# A minibinder against a Variovorax gamma-butyrobetaine hydroxylase-like domain

The binder covered an exposed strand edge near the target's N-terminus, along with an adjoining patch of proline, isoleucine and tryptophan side chains. The target was a gamma-butyrobetaine hydroxylase-like N-terminal domain-containing protein from Variovorax, possibly a single domain of it.

Target sequence: MAPESIVDHRARAALEFCWGDGERYLATYRMLRASCPCADCKVLRAAGGDGNAGDDVQLADIQPVGAYGVQFVFSDGHDRGIFPWGFLRGLLEGRVRSGMTP

Starting minibinder, 75 residues: DNNLPEIRFDAKKQIFYVREGGRWIRFTPRQIAEYLREPNPGDWKWVRIPGMWVKITPDRLTVFANGKRYELPIQ

Here is the predicted structure of the unmutated complex.
């Protein structure tokens, strides 16, 4: 299910996602870039790489893809990754359960 | 903060309507930006509304509806 809002926090280099159940998640641009589910990034991760995520990657844009998910456009020119909403929610929940509590 | 009112966009007229008190009231792009909470300076915000996404920046709104993209200056 898609979130109700996505807020860009440029100074923190992060996006804040808010879902209708009241849950809020913060995700850095780097984490999102490193988690890109596109075919090239999946192959790289399967070979032991981290998807070429740089510490200073910036987010240039986001674009919804119908009801399916969201496409992130990163400063390194990578824009092939579409994050299905369920994949994105699961990714964010996994970080909370693994101790990303402030 | 999860009690957003119902908002509709008339693409032909490029007018927003917000439901308040059982009535539809016309809102300008500026009024919509103020209503949906302005982003911080240099930031943007995307809000999902049934039937559309609205992206809010300091100088404009971008509406994604019916497979189309509409750019509206905030005035």
């Amino acid at each position: 299910m898609a979130p109700e809002s996505i807020v860009d926090h440029r100074a923190r280099a992060a996006l804040e996602f808010c879902w209708g159940d009241g849950e809020r998640y913060l995700a850095t641009y780097r984490m999102l870039r490193a988690s890109c589910p596109c075919a090239d990034c999946k192959v790289l991760r399967a070979a032991g790489g981290d998807g070429n995520a740089g510490d200073d990657v910036q987010l240039a844009d986001i674009q919804p893809v119908g009801a399916y998910g969201v496409q992130f456009v990163f400063s390194d020119g990578h824009d092939r990754g579409i994050f299905p909403w369920g994949f994105l929610r699961g990714l964010l929940e996994g970080r909370v359960r693994s101790g990303m509590t402030p | 903060d999860n009690n957003l009112p119902e908002i509709r966009f008339d693409a032909k007229k490029q007018i927003f309507y917000v439901r308040e008190g059982g009535r539809w009231i016309r809102f300008t792009p500026r009024q919509i930006a103020e209503y949906l909470r302005e982003p911080n300076p240099g930031d943007w915000k995307w809000v999902r509304i049934p039937g559309m996404w609205v992206k809010i920046t300091p100088d404009r709104l971008t509406v994604f509806a019916n497979g189309k993209r509409y750019e509206l200056p905030i005035q």

At the start, the binder's fourth strand paired with that edge, with Trp44, Trp46 and Arg48 making backbone hydrogen bonds to target Asp8, Ile6 and Glu4, respectively. From the next strand, binder Trp53 lay against target Pro3, Pro64 and Trp85. All structures and effects on binding were computed, and none was measured.

## 1. K45E

K45E made a poorer predicted binder than the starting design and was dropped. Binder Lys45, in the pairing strand, had rested against target Val7, whereas the glutamate variant could not be placed reliably. Lysine's long hydrocarbon stem may cover valine better than a shorter, acidic side chain does.

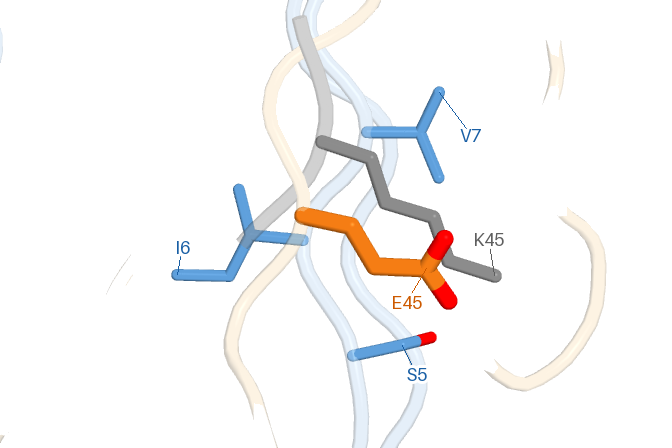
K45E is shown near target Ser5, Ile6 and Val7, with the old side chain gray, the new one orange and target residues blue. In every panel, a dashed line is a polar contact in that particular model; only those that persist from model to model count as bonds in the text.

## 2. G42D

With G42D, predicted affinity rose sharply, and this variant became the running best. Binder Gly42, in the loop before the pairing strand, had only grazed target Arg10, and aspartate merely brushed Asp8 and Arg10. Binder Glu38 and Asp43 settled against target Val7, while Asp43 left target Asp8 and binder Trp46 left target Pro64. Replacing a flexible glycine may have favored a useful loop shape, since direct contacts hardly explained the gain.

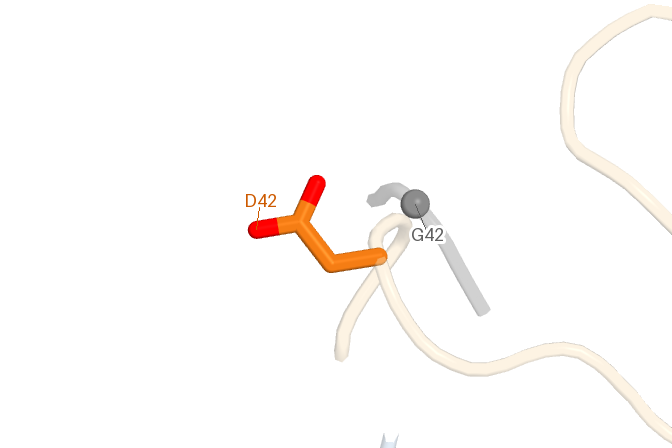
G42D is shown with no target residue near enough to draw.

## 3. W44A

W44A was predicted to be deleterious and was not kept. Alanine preserved the strand's backbone hydrogen bond with target Asp8 but gave up tryptophan's contact with target Arg10. Next door, binder Asp43 traded packing against target His9 for Asp8. Aromatic rings often lie favorably against arginine, so losing that surface plausibly contributed.

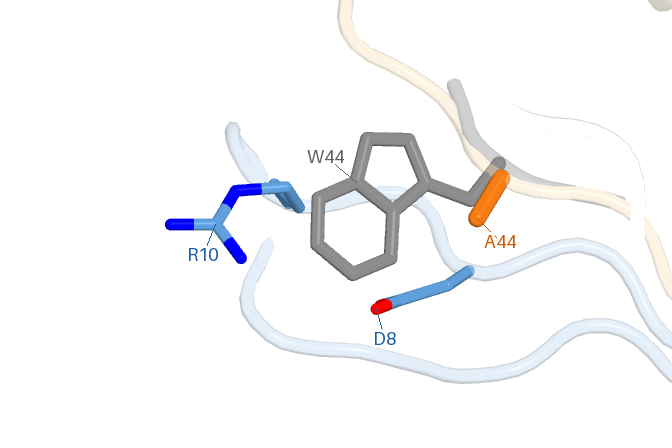
W44A is shown beside target Asp8 and Arg10.

## 4. D1S

D1S gave a better predicted binder and joined G42D in the running best. Aspartate at the binder's N-terminus had found no lasting partner. Serine made a backbone hydrogen bond to target Glu4 and paired its backbone with that of target Gly20. Removing a negative charge may have let the terminus approach the acidic Glu4.

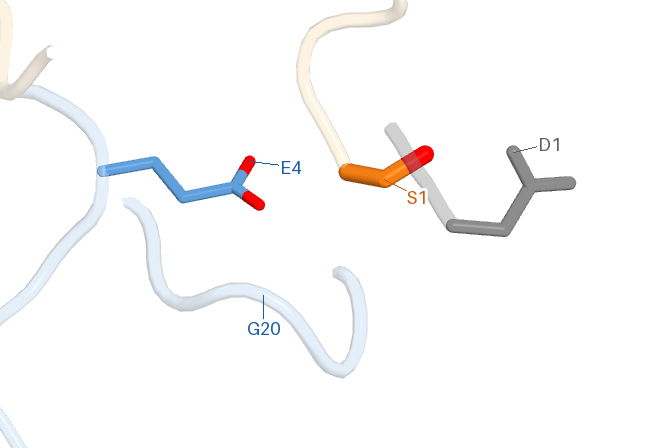
D1S is shown with target Glu4 and Gly20, the old binder overlaid on the new pose.

## 5. K55R

K55R was predicted to be neutral, so lysine stayed. On the binder's fifth strand, Lys55 had formed a salt bridge with target Asp61, which arginine only skimmed. Binder Lys45 also lost contact with target Val7. Retaining a positive charge nearby may have been enough, or the bridge may have contributed little.

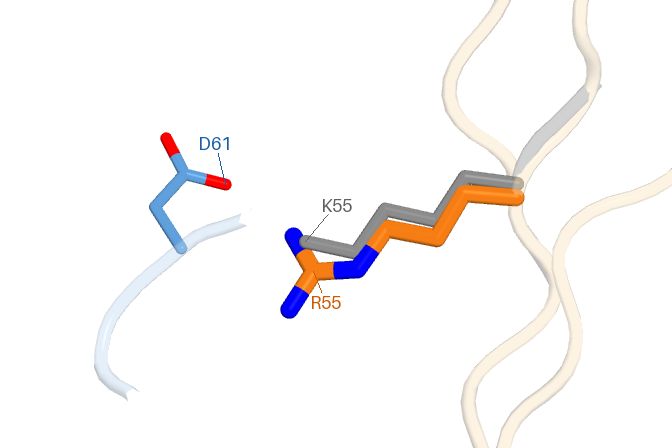
K55R is shown next to target Asp61.

## 6. W44F

Predicted affinity fell with W44F, and the running best stood. Like tryptophan, phenylalanine bonded through its backbone to target Asp8 and lay against Arg10, although the distant bond between binder Ser1 and target Gly20 disappeared. The local contacts did not explain the decline, but the smaller ring may have covered the arginine less well.

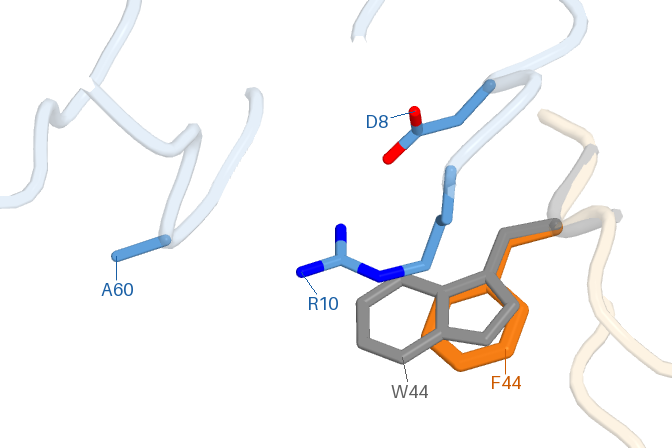
W44F is shown among target Asp8, Arg10 and Ala60.

## 7. S1Y

S1Y produced a poorer predicted binder, so serine was retained. Tyrosine made no persistent contact, giving up the terminal residue's hydrogen bonds to target Glu4 and Gly20. Binder Asn2 still bonded to Glu4, but no longer through its backbone. A bulky ring probably fitted poorly where serine had tucked in.

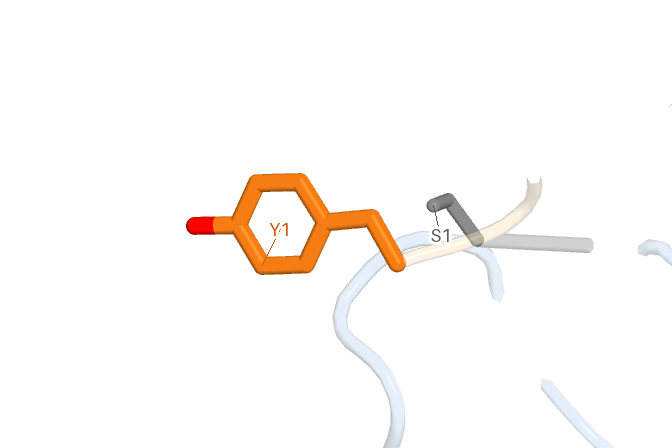
S1Y is shown with the old binder overlaid on the new pose and no target residue within drawing range.

## 8. W44A

W44A, now tried with Ser1 present, was predicted to be strongly deleterious and was set aside. Again the backbone bond to target Asp8 survived, the contact with Arg10 vanished, and binder Asp43 shifted its packing from target His9 to Asp8. Binder Trp46 gained contact with target Ile6, apparently without compensating. The contacts did not show why the penalty was larger this time.

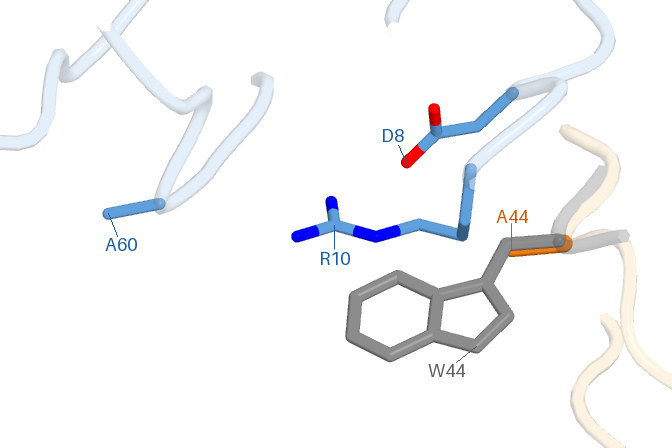
W44A is shown with target Asp8, Arg10 and Ala60.

## 9. W44Q

W44Q lowered predicted affinity and was not carried forward. Glutamine maintained the backbone pairing with target Asp8 but did not take over tryptophan's contact with Arg10. Together with the alanine and phenylalanine variants, this suggested that the large indole ring was useful in the strand as it then stood.

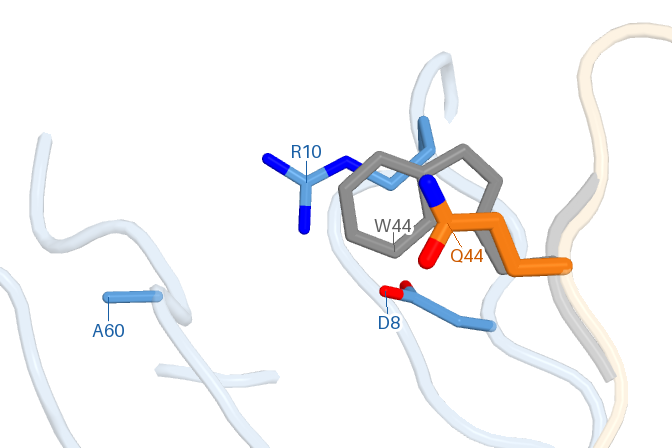
W44Q is shown near target Asp8, Arg10 and Ala60.

## 10. N2K

N2K left predicted affinity about the same and was not adopted. In the binder's N-terminal loop, Asn2 had made a backbone hydrogen bond to target Glu4. Lysine found no stable partner despite its complementary charge, and binder Ser1 lost its bond to target Gly20. Those two bonds therefore seemed dispensable.

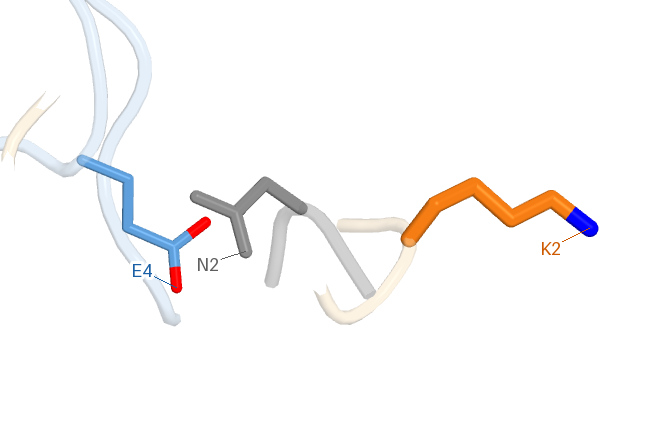
N2K is shown beside target Glu4.

## 11. R48D

R48D made a far poorer predicted binder and was discarded. Binder Arg48 had hydrogen-bonded to the backbone of target Ala2 and Pro3, lain against Ala2 and Glu4, and continued the strand pairing at Glu4. With aspartate, no dependable binding arrangement emerged. Its short side chain cannot donate hydrogen bonds as arginine does, and its charge may have repelled Glu4.

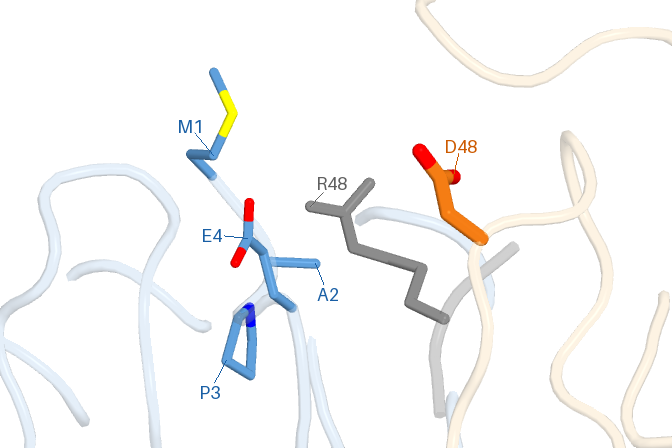
R48D is shown with target Met1, Ala2, Pro3 and Glu4.

## 12. N2S

The predicted effect of N2S was neutral, leaving the running best unchanged. Serine made the same backbone hydrogen bond to target Glu4 that asparagine had. Since lysine was also tolerated, the side chain at binder position 2 appeared to matter little.

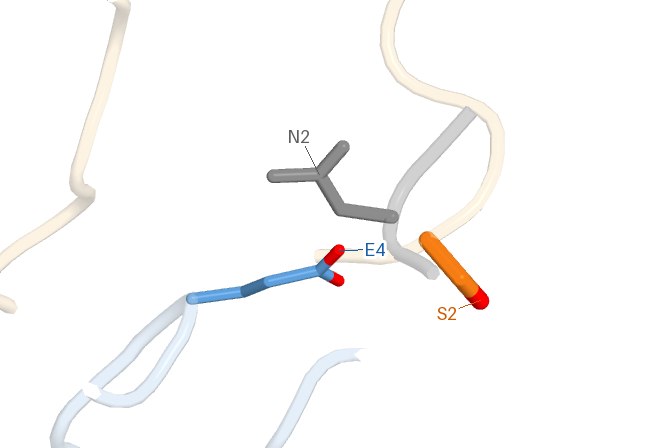
N2S is shown next to target Glu4.

## 13. R48P

Predicted affinity fell steeply with R48P, so arginine remained. Proline made only glancing contact with target Ala2 through Ser5 and none of arginine's hydrogen bonds. Binder Trp53 exchanged target Pro3 for Val70, and binder Phe64 met target Pro64. Proline lacks a backbone amide hydrogen, so it probably disrupted the strand pairing as well as removing arginine's side-chain bonds.

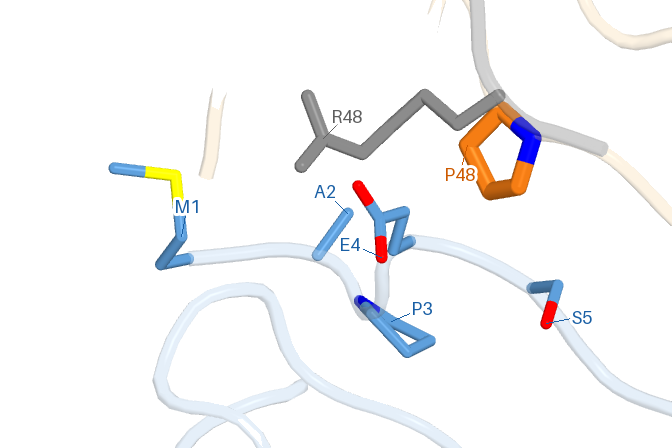
R48P is shown along target Met1, Ala2, Pro3, Glu4 and Ser5.

## 14. R69Q

R69Q was neither a better nor a poorer predicted binder and was not kept. Arg69, on the binder's seventh strand, had only just reached target Asp61, and glutamine made no consistent contact. Binder Trp53 also slipped off target Pro3. Position 69 seemed peripheral in this design.

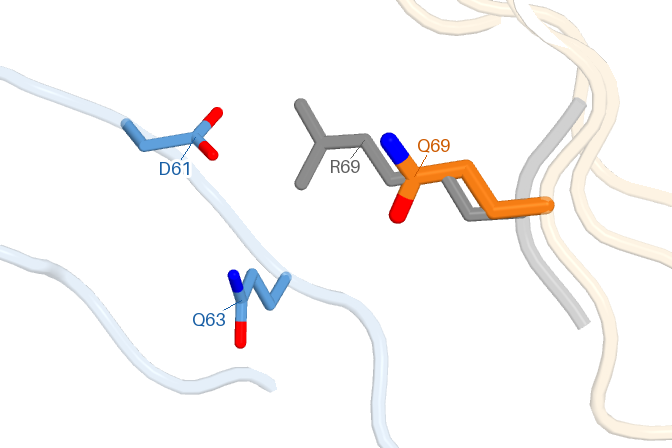
R69Q is shown near target Asp61 and Gln63.

## 15. D43E

D43E was predicted to be highly deleterious, and aspartate stayed. Both residues, in the loop entering the pairing strand, touched target Val7 and His9 and hydrogen-bonded to His9. The losses lay elsewhere, between binder Glu38 and target Val7 and between binder Ser1 and target Gly20. The extra methylene may have strained the loop, though the contacts did not account for so large a fall.

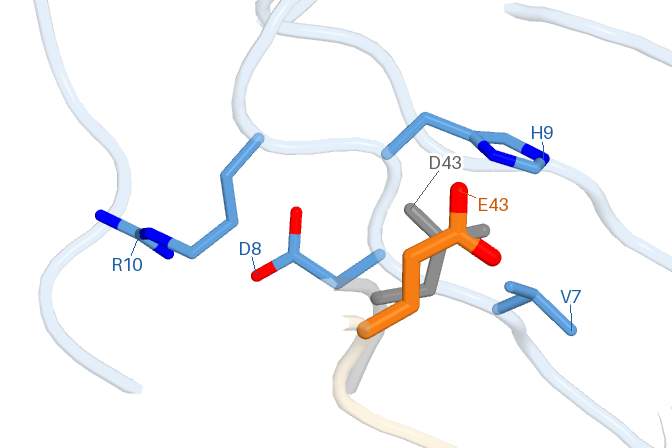
D43E is shown with target Val7, Asp8, His9 and Arg10.

## 16. W44A+W46L

W44A+W46L raised predicted affinity, and both mutations entered the running best. The backbone bonds to target Asp8 and Ile6 held. Binder Ala44 lost tryptophan's contact with target Arg10, while Leu46 nestled against target Ile6 and Pro64, where Trp46 had touched Ile62. Binder Asp43 moved from target Val7 to Asp8 and bonded to the backbone of Arg10, and binder Trp53 gained target Ala2.

W44A alone had been strongly deleterious in the prediction for this same background, so W46L reversed the outcome when Ala44 was present. Leucine may have suited the hydrophobic patch and let the slimmer strand settle differently. W46L was not tried alone, so its effect alongside Trp44 remained unknown.

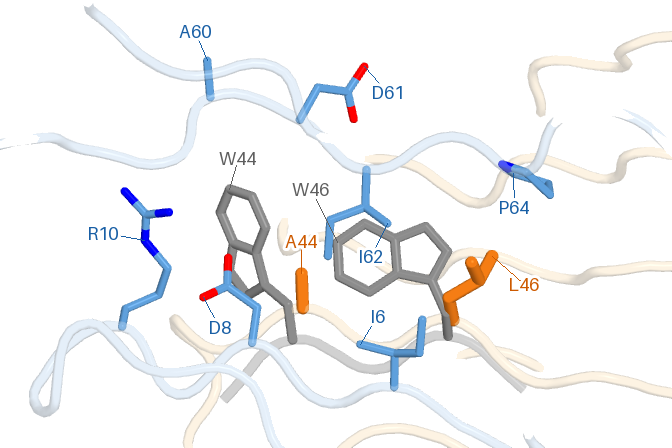
W44A+W46L is shown among target Ile6, Asp8, Arg10, Ala60, Asp61, Ile62 and Pro64.

## 17. D43Y+W53V

D43Y+W53V gave a much poorer predicted binder and was rejected. Binder Asp43 had contacted target Asp8 and His9 and bonded to the backbone of Arg10, while binder Trp53 had spanned target Ala2, Pro3, Pro64 and Trp85. The variant could not be positioned with confidence. Tyrosine may have crowded the loop, and valine may have left the hydrophobic patch uncovered, but the two effects could not be separated.

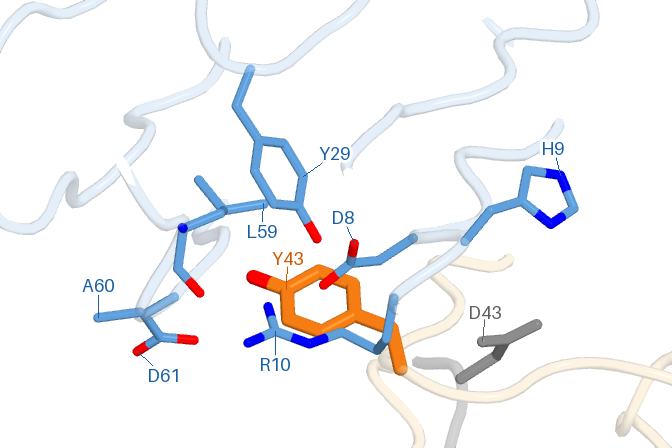
D43Y is shown with target Asp8, His9, Arg10 and their neighbors, the variant overlaid on the earlier design's pose.

## The resulting design

The best design overall was variant 16, carrying D1S+G42D+W44A+W46L. It was a far better predicted binder than the start, and its interface was modelled with confidence.

Final sequence: SNNLPEIRFDAKKQIFYVREGGRWIRFTPRQIAEYLREPNPDDAKLVRIPGMWVKITPDRLTVFANGKRYELPIQ

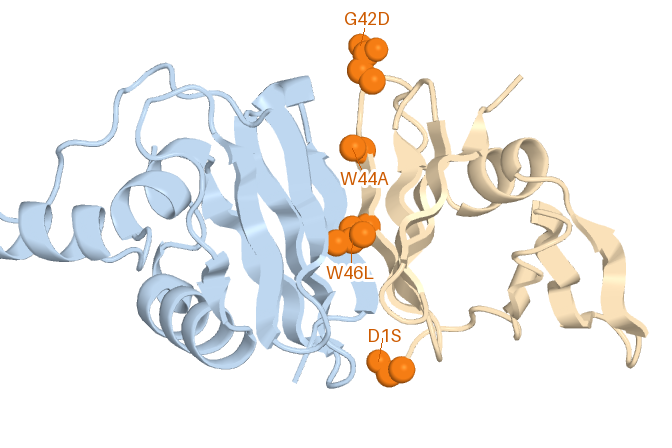
The whole final complex is shown with the target pale blue, the binder pale orange and side chains that differ from the start as orange spheres.

## What this target wants from a binder

The predictions favored a binder strand paired through positions 44, 46 and 48 with target Asp8, Ile6 and Glu4. Arginine suited position 48, where it also reached the target's N-terminal backbone, and lysine suited position 45, over target Val7. Positions 44 and 46 were best considered together: with Trp46 present, tryptophan beat every replacement tried at 44, yet Ala44 with the aliphatic Leu46 did better still.

Around that strand, the predictions favored aspartates at binder positions 42 and 43 and a small, uncharged serine at position 1. Binder Trp53 covered the target's proline-rich patch, though its contribution was never isolated. Position 55, near target Asp61, accepted either lysine or arginine, and positions 2 and 69 tolerated the substitutions tried.

The predictions disfavored the acidic replacements at binder positions 45 and 48, proline at 48, tyrosine at 1, shrinking Trp44 on its own, and D43Y+W53V. Even lengthening Asp43 by a single methylene carried a large predicted cost.